A glutamate in a loop of this bacterial DUF3253 domain-containing protein stood out at the binding site: the starting nanobody reached it from both CDR1 and CDR2, through a salt bridge and a hydrogen bond.

Target sequence: MSDADDRIEIESITSPHHRQRVDRAKYMAMRDALLPVLPEAPPGITVAEAKAALLDHLSQDLFPGGEKAGWWLKAVQLDLEAKGIIARGNARPVRLYRCL

Starting nanobody: QVQLQESGGGLVQPGGSLRLSCAASGFISDRSRMSWVRQAPGEGREWVSGILVKYGLPDYADSVKGRFTIARDNVKNTLYLLMDSLKSDDTAVYYCAKVSKPRARVSAGAYDSWGQGTQVTVSS

Here is the predicted structure of the unmutated complex.
């Protein structure tokens, strides 16, 4: 059984050696909702601000009523940070921005 | 050090298409991100599209989404940008660039390799 087409490997910036495979469709839907709402330079926006903003972009077919969006946002955020697609600043609360 | 060489630019009419190529000489780590960045006369550099080498995951600036396609041929060690439905404001020098994967808590990655650029001119 191959899950290469329907799964994707994710990393975590907070657990750099940990790898897991997650549903590709839900991963891509969250990624596609998150990236457009992030500023392209520091200081960025907070995770809470990003979560609120991305709901307008999030697929209702894959996330009906926003269900489990919190878990997927965290998983996708930590993965995109690990892959160098987004970054965080040093301030509290954490602010995120795109690495272009 | 990796050397990047762009080609495929030229003069094209609005609505036309071009395919840009970026040949890499040297090792590209699978942790790398490769990107197309453009610069119009008198303007700053504008990120256009990028791809994660290991995962093949593309991303695009809003201004080009749906019109441009980024792809990489791992065997030829070549990055492509297929540009369709070109507009006059796509006129720019297009650069191929690479950054090795940044470490944890890294600021936006500075590209560590750049090509010399290829001119794209969209004019009626």
């Amino acid at each position: 059984m191959s899950d290469a087409d329907d799964r994707i490997e994710i990393e975590s910036i907070t657990s750099p050696h940990h790898r897991q495979r997650v549903d590709r469709a839900k991963y891509m839907a969250m990624r596609d909702a998150l990236l457009p709402v992030l500023p392209e330079a520091p200081p960025g926006i907070t995770v809470a601000e990003a979560k609120a903003a991305l709901l307008d972009h999030l697929s209702q077919d894959l996330f009906p009523g926003g269900e489990k969006a919190g878990w997927w946002l965290k998983a996708v955020q930590l993965d995109l940070e690990a892959k160098g697609i987004i970054a965080r600043g040093n301030a509290r609360p954490v602010r995120l921005y795109r690495c272009l | 050090q990796v050397q990047l060489q762009e080609s495929g630019g030229g003069l094209v009419q609005p609505g036309g298409s071009l395919r840009l190529s970026c040949a890499a000489s040297g090792f590209i780590s699978d942790r790398s991100r490769m990107s197309w960045v453009r610069q119009a006369p008198g303007e700053g550099r504008e990120w256009v599209s990028g791809i994660l080498v290991k995962y093949g995951l593309p991303d695009y600036a809003d201004s080009v989404k749906g019109r441009f396609t980024i792809a990489r041929d791992n065997v030829k060690n070549t990055l492509y940008l297929l540009m369709d439905s070109l507009k006059s404001d796509d006129t720019a020098v297009y650069y191929c660039a690479k950054v090795s994967k940044p470490r944890a808590r890294v600021s936006a990655g500075a590209y560590d390799s750049w090509g010399q650029g290829t001119q794209v001119t969209v004019s009626s």

Every structure and binding effect described here was predicted by computer rather than measured. Numbering is sequential along each chain, with no antibody scheme. Each mutant was made from, and compared with, the current lead, initially the starting nanobody.

## L57W and G109V

Combining L57W in CDR2 with G109V in CDR3 had a negative predicted effect. Binder Leu57 had rested against target Ile8, while Gly109 only grazed target Cys99 and Leu100. The mutant had no reliable bound model. Either larger side chain may have crowded the interface, but the blame could not be divided.

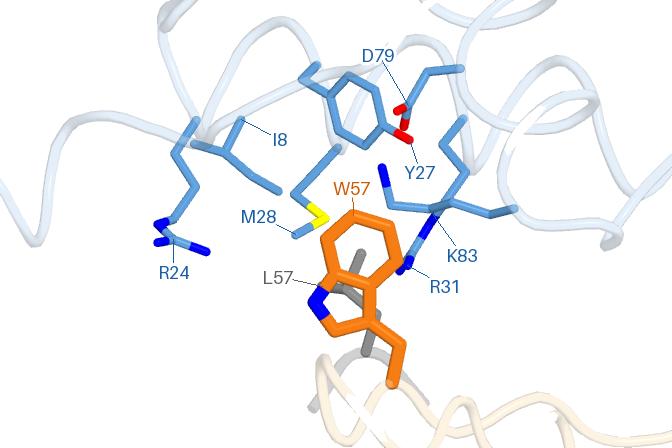
L57W near target Ile8, Tyr27 and Lys83, with the old side chain gray, the new one orange and target residues blue. Throughout, dashed lines are the polar contacts of just the one model drawn; only those that persist from model to model count as bonds in the text.

## Y111M

For Y111M in CDR3, the predicted effect was negative. The tyrosine had lain against target Leu100, and with methionine the binder's placement became uncertain. A flexible chain may cover that leucine less well than a flat ring does.

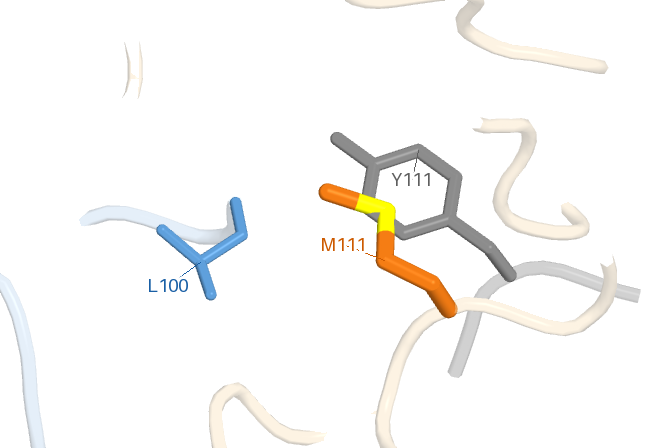
Y111M beside target Leu100.

## R31Y

The CDR1 mutation R31Y came out strongly negative in the prediction. Binder Arg31 had formed a salt bridge with the loop glutamate, target Glu11, despite the like charge of target Arg19 nearby. No convincing complex emerged with neutral tyrosine, suggesting that the bridge was worth more than any relief from repulsion.

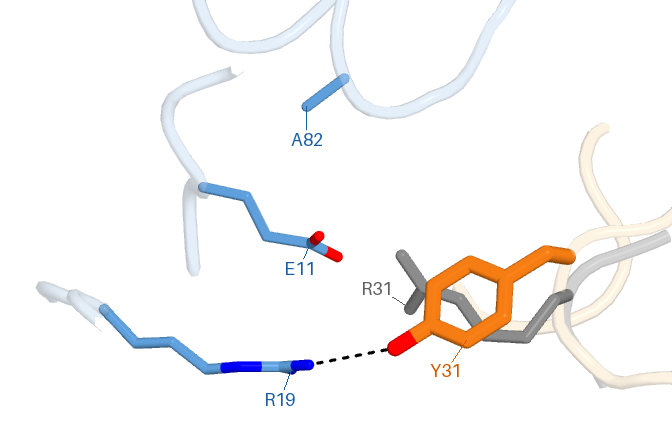
R31Y with target Glu11, Arg19 and Ala82.

## A104S and Y111N

Together, A104S and Y111N in CDR3 had a strongly negative predicted effect. Binder Ala104 had no consistent partner, whereas Tyr111 covered target Leu100. Small, polar asparagine is a poor match for leucine, making it the likelier culprit, but the mutations came together and left no dependable structure.

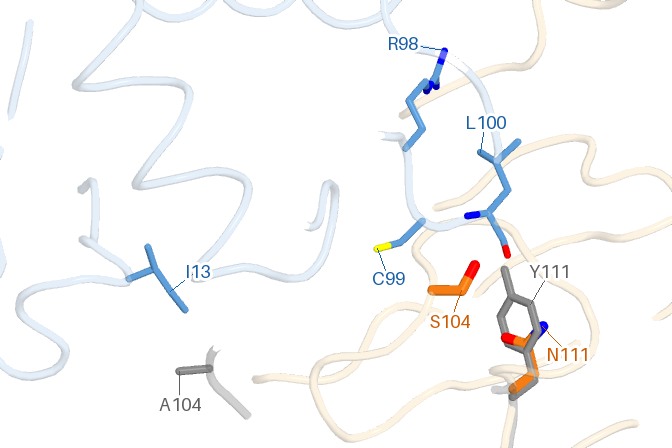
A104S and Y111N laid onto the earlier pose, with target Ile13, Arg98, Cys99 and Leu100.

## L57M and G109N

With L57M and G109N, the predicted effect was positive. Binder Met57 leaned on target Tyr27, where leucine had touched target Ile8, and binder Tyr55 gained packing against target Glu11. Asn109 held no lasting contact in place of glycine's faint ones. Flexible methionine may have helped CDR2 settle, though neither mutation could be credited alone. Both were carried forward in the current lead.

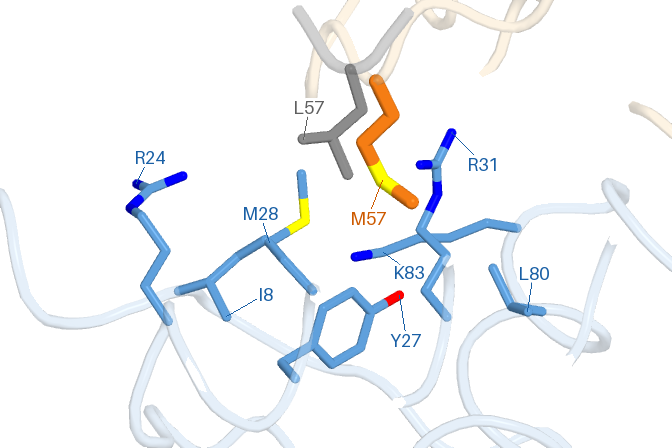
L57M among target Ile8, Tyr27, Arg31 and Lys83.

## P102V

P102V in CDR3 was predicted to be essentially neutral. Proline had touched target Gly84, and valine reached target Lys83 as well. The added contact brought no evident benefit, so proline stayed.

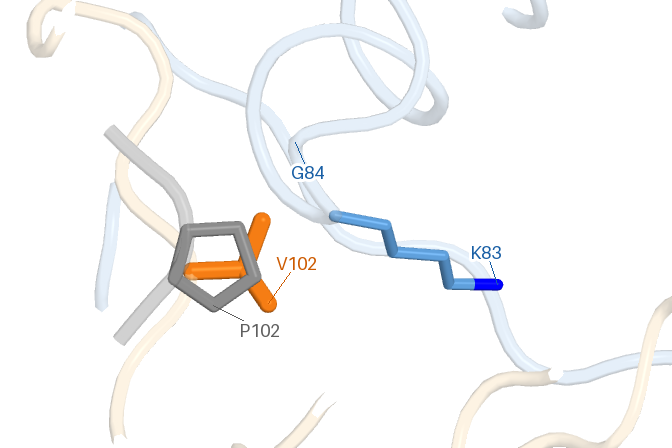
P102V next to target Lys83 and Gly84.

## Y55F and Y111W

Pairing Y55F in CDR2 with Y111W in CDR3 gave a large negative predicted effect. Binder Tyr55 had hydrogen-bonded to target Glu9 and Glu11 while nestling against them and Lys83, and binder Tyr111 had covered target Leu100. Phenylalanine lacks the hydroxyl and tryptophan adds bulk, so either might explain why this mutant could not be placed reliably.

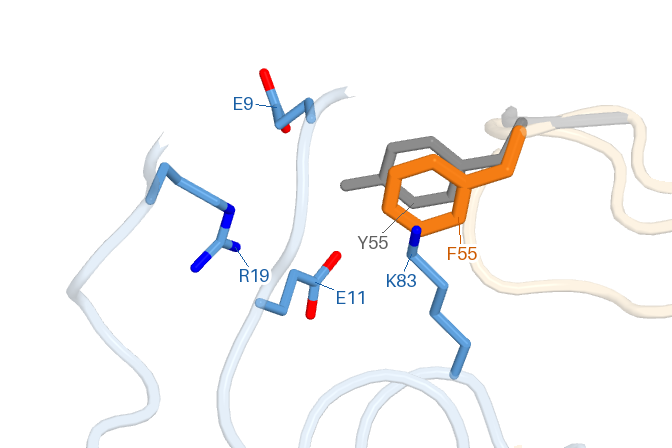
Y55F laid onto the earlier pose, near target Glu9, Glu11, Arg19 and Lys83.

## R33G

The predicted effect of R33G in CDR1 was sharply negative. Arginine had lain along target Ile85 and hydrogen-bonded to the backbone of target Cys99. Glycine has no side chain for either job and can loosen a loop, which plausibly explains the lack of a settled complex.

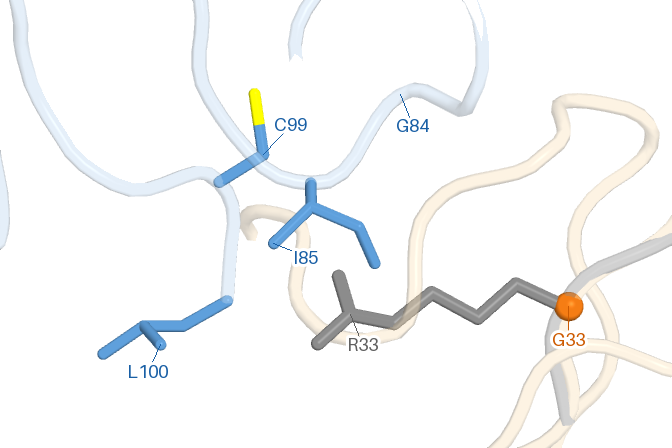
R33G laid onto the earlier pose, with target Ile85 and Cys99.

## A104I

A104I left predicted binding about unchanged. In the current lead, binder Ala104 touched target Ile13, and isoleucine did likewise. Elsewhere, binder Met57 gained contact with target Arg31, and binder Asn109 with target Leu100 and the Cys99 backbone. These additions did not amount to an improvement, and the mutation was left behind.

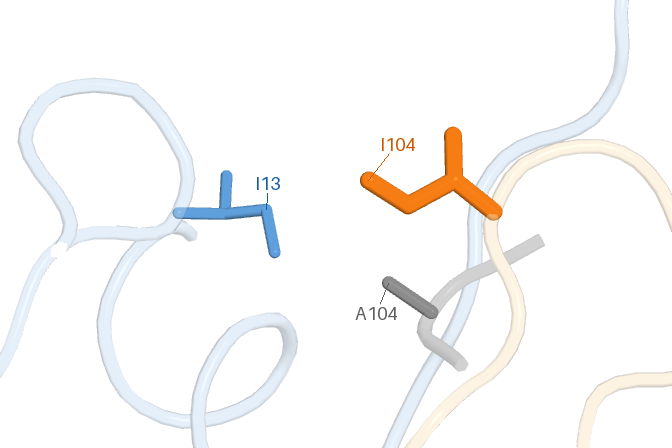
A104I beside target Ile13, with the old binder laid onto the new pose.

## D59W

In CDR2, D59W had a strongly negative predicted effect. The aspartate had formed a salt bridge with target Arg98, and the mutant gave no trustworthy arrangement. Lost charge, added bulk or both could have been responsible.

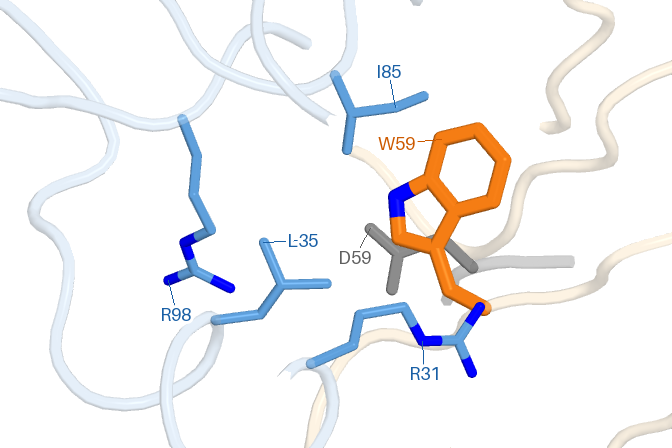
D59W near target Arg31, Leu35, Ile85 and Arg98.

## R31K

R31K was negative for predicted binding. Lysine kept the charge that had paired with target Glu11, yet the complex became uncertain. The penalty was milder than tyrosine's on the starting nanobody, suggesting that charge helped but that arginine's reach and broad hydrogen-bonding group also mattered.

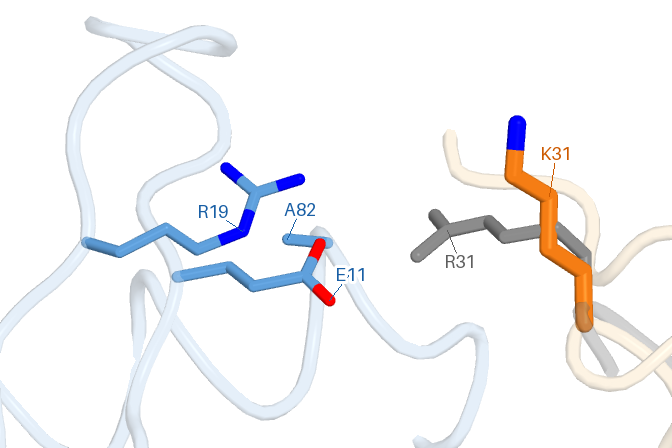
R31K with target Glu11, Arg19 and Ala82.

## Y55F

On its own, Y55F produced a large negative predicted effect, and no clear binding mode remained. Since only the hydroxyl had been removed, its hydrogen bonds to target Glu9 and Glu11 were probably central. This loss could also have sufficed to sink the earlier pairing with Y111W.

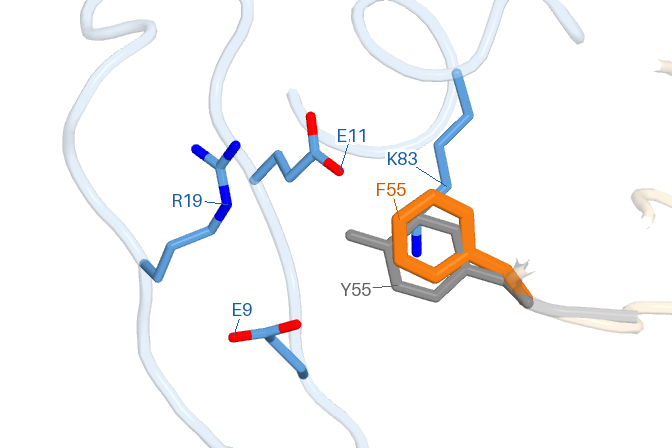
Y55F among target Glu9, Glu11, Arg19 and Lys83.

## K101E

For K101E in CDR3, the predicted effect was strongly positive, and this mutant became the current lead. Binder Lys101 had touched target Ala82 and Lys83 at the start, but by now had no stable contact, and glutamate made none either.

The binder shifted, however. Its Met57 gained contact with target Lys83, its Arg103 with target Ala82, and its Tyr111 hydrogen-bonded to the backbone of target Leu100. Reversing the charge may have eased repulsion within the basic CDR3 or with the target, but no direct contact at position 101 explained the gain.

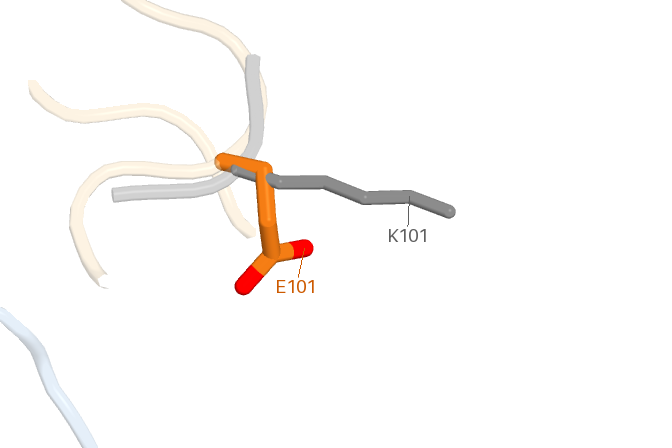
K101E, with no target residue close enough to be drawn.

## R33Y

R33Y had a heavily negative effect on predicted binding. Arginine's contacts with target Ile85 and the Cys99 backbone gave way to an unresolved complex. With both glycine and tyrosine faring badly, this position seemed to need a long, flexible chain tipped with hydrogen-bond donors.

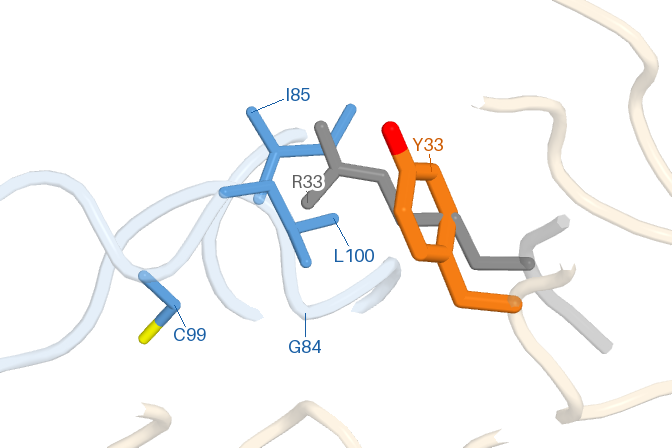
R33Y near target Gly84, Ile85, Cys99 and Leu100.

## R31K and R103F

The prediction for R31K in CDR1 plus R103F in CDR3 was strongly negative. Binder Arg31 had engaged target Glu11 and, by this stage, the Ala82 backbone, while binder Arg103 rested on target Ile13 and Ala82. No credible complex remained. R31K had already hurt an earlier lead, so the share due to R103F was unclear.

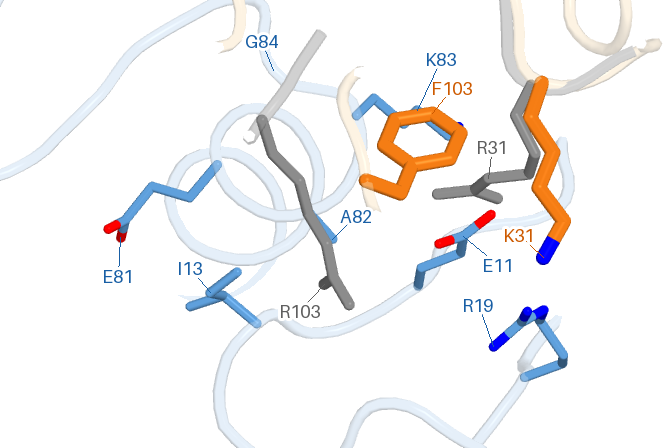
R103F and R31K laid onto the earlier pose, with target Glu11, Ile13, Arg19 and Ala82.

## L52F

With L52F in CDR2 came a large negative predicted effect. Leucine had fitted against target Lys83 and Ile85, whereas the mutant found no well-defined position. Phenylalanine is also hydrophobic, so its larger, rigid ring was the likely problem.

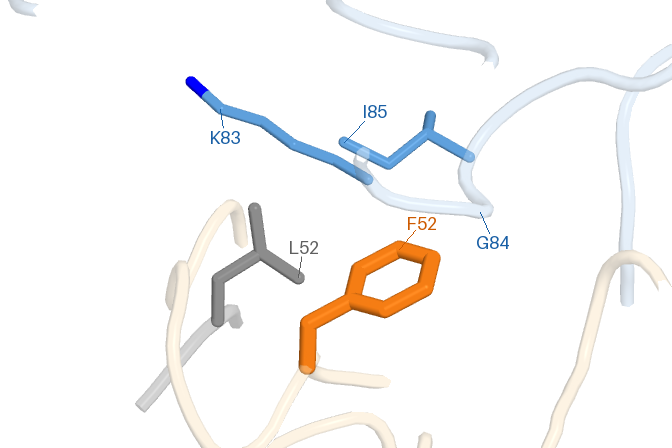
L52F beside target Lys83, Gly84 and Ile85.

## N109P

N109P in CDR3 had a negative predicted effect. In the current lead, asparagine touched target Leu100, but proline kept no regular contact. Binder Met57 lost target Lys83, and binder Tyr111 lost its hydrogen bond to the target backbone. New contacts from binder Pro102 to target Lys83 and binder Ala104 to target Ala87 did not compensate. Proline's constrained backbone may have reshaped the loop.

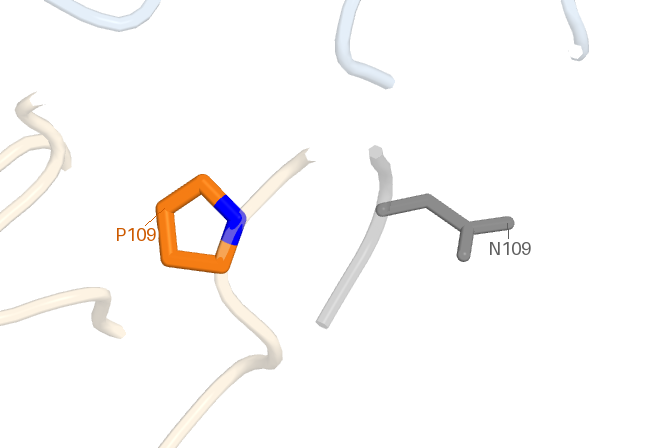
N109P with the old binder laid onto the new pose and no target residue close enough to be drawn.

## What the target wants

The best design carried L57M, K101E and G109N, and its predicted binding was far better than the starting nanobody's, with a confidently modelled interface.

Final sequence: QVQLQESGGGLVQPGGSLRLSCAASGFISDRSRMSWVRQAPGEGREWVSGILVKYGMPDYADSVKGRFTIARDNVKNTLYLLMDSLKSDDTAVYYCAKVSEPRARVSANAYDSWGQGTQVTVSS

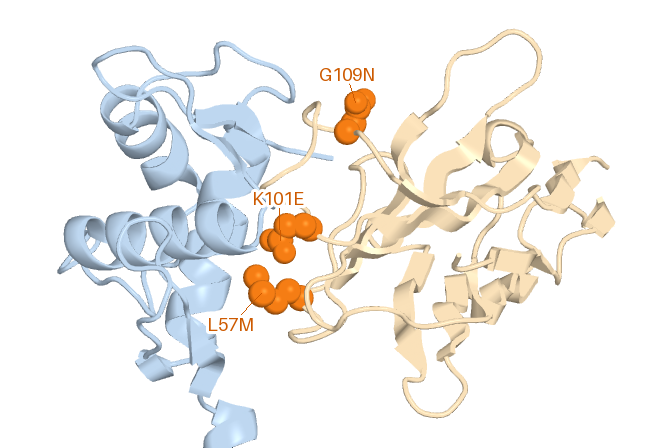
The final complex, with the target pale blue, the binder pale orange and the side chains from L57M, K101E and G109N as orange spheres.

The predictions favored specific polar partners on the binder: Arg31 for target Glu11, the Tyr55 hydroxyl for target Glu9 and Glu11, Asp59 for target Arg98, and Arg33 for target Ile85 and the Cys99 backbone. For packing, they favored a leucine-sized side chain at binder position 52 against target Lys83 and Ile85, and tyrosine at 111 against target Leu100. Glutamate was much preferred to lysine at binder position 101, while Met57 and Asn109 were supported only as a pair.

The predictions argued against aromatic replacements at binder positions 31, 33, 52 and 59, proline at 109, and Trp57 combined with Val109. They also disfavored seemingly conservative swaps at the polar anchors, namely lysine for Arg31 and phenylalanine for Tyr55.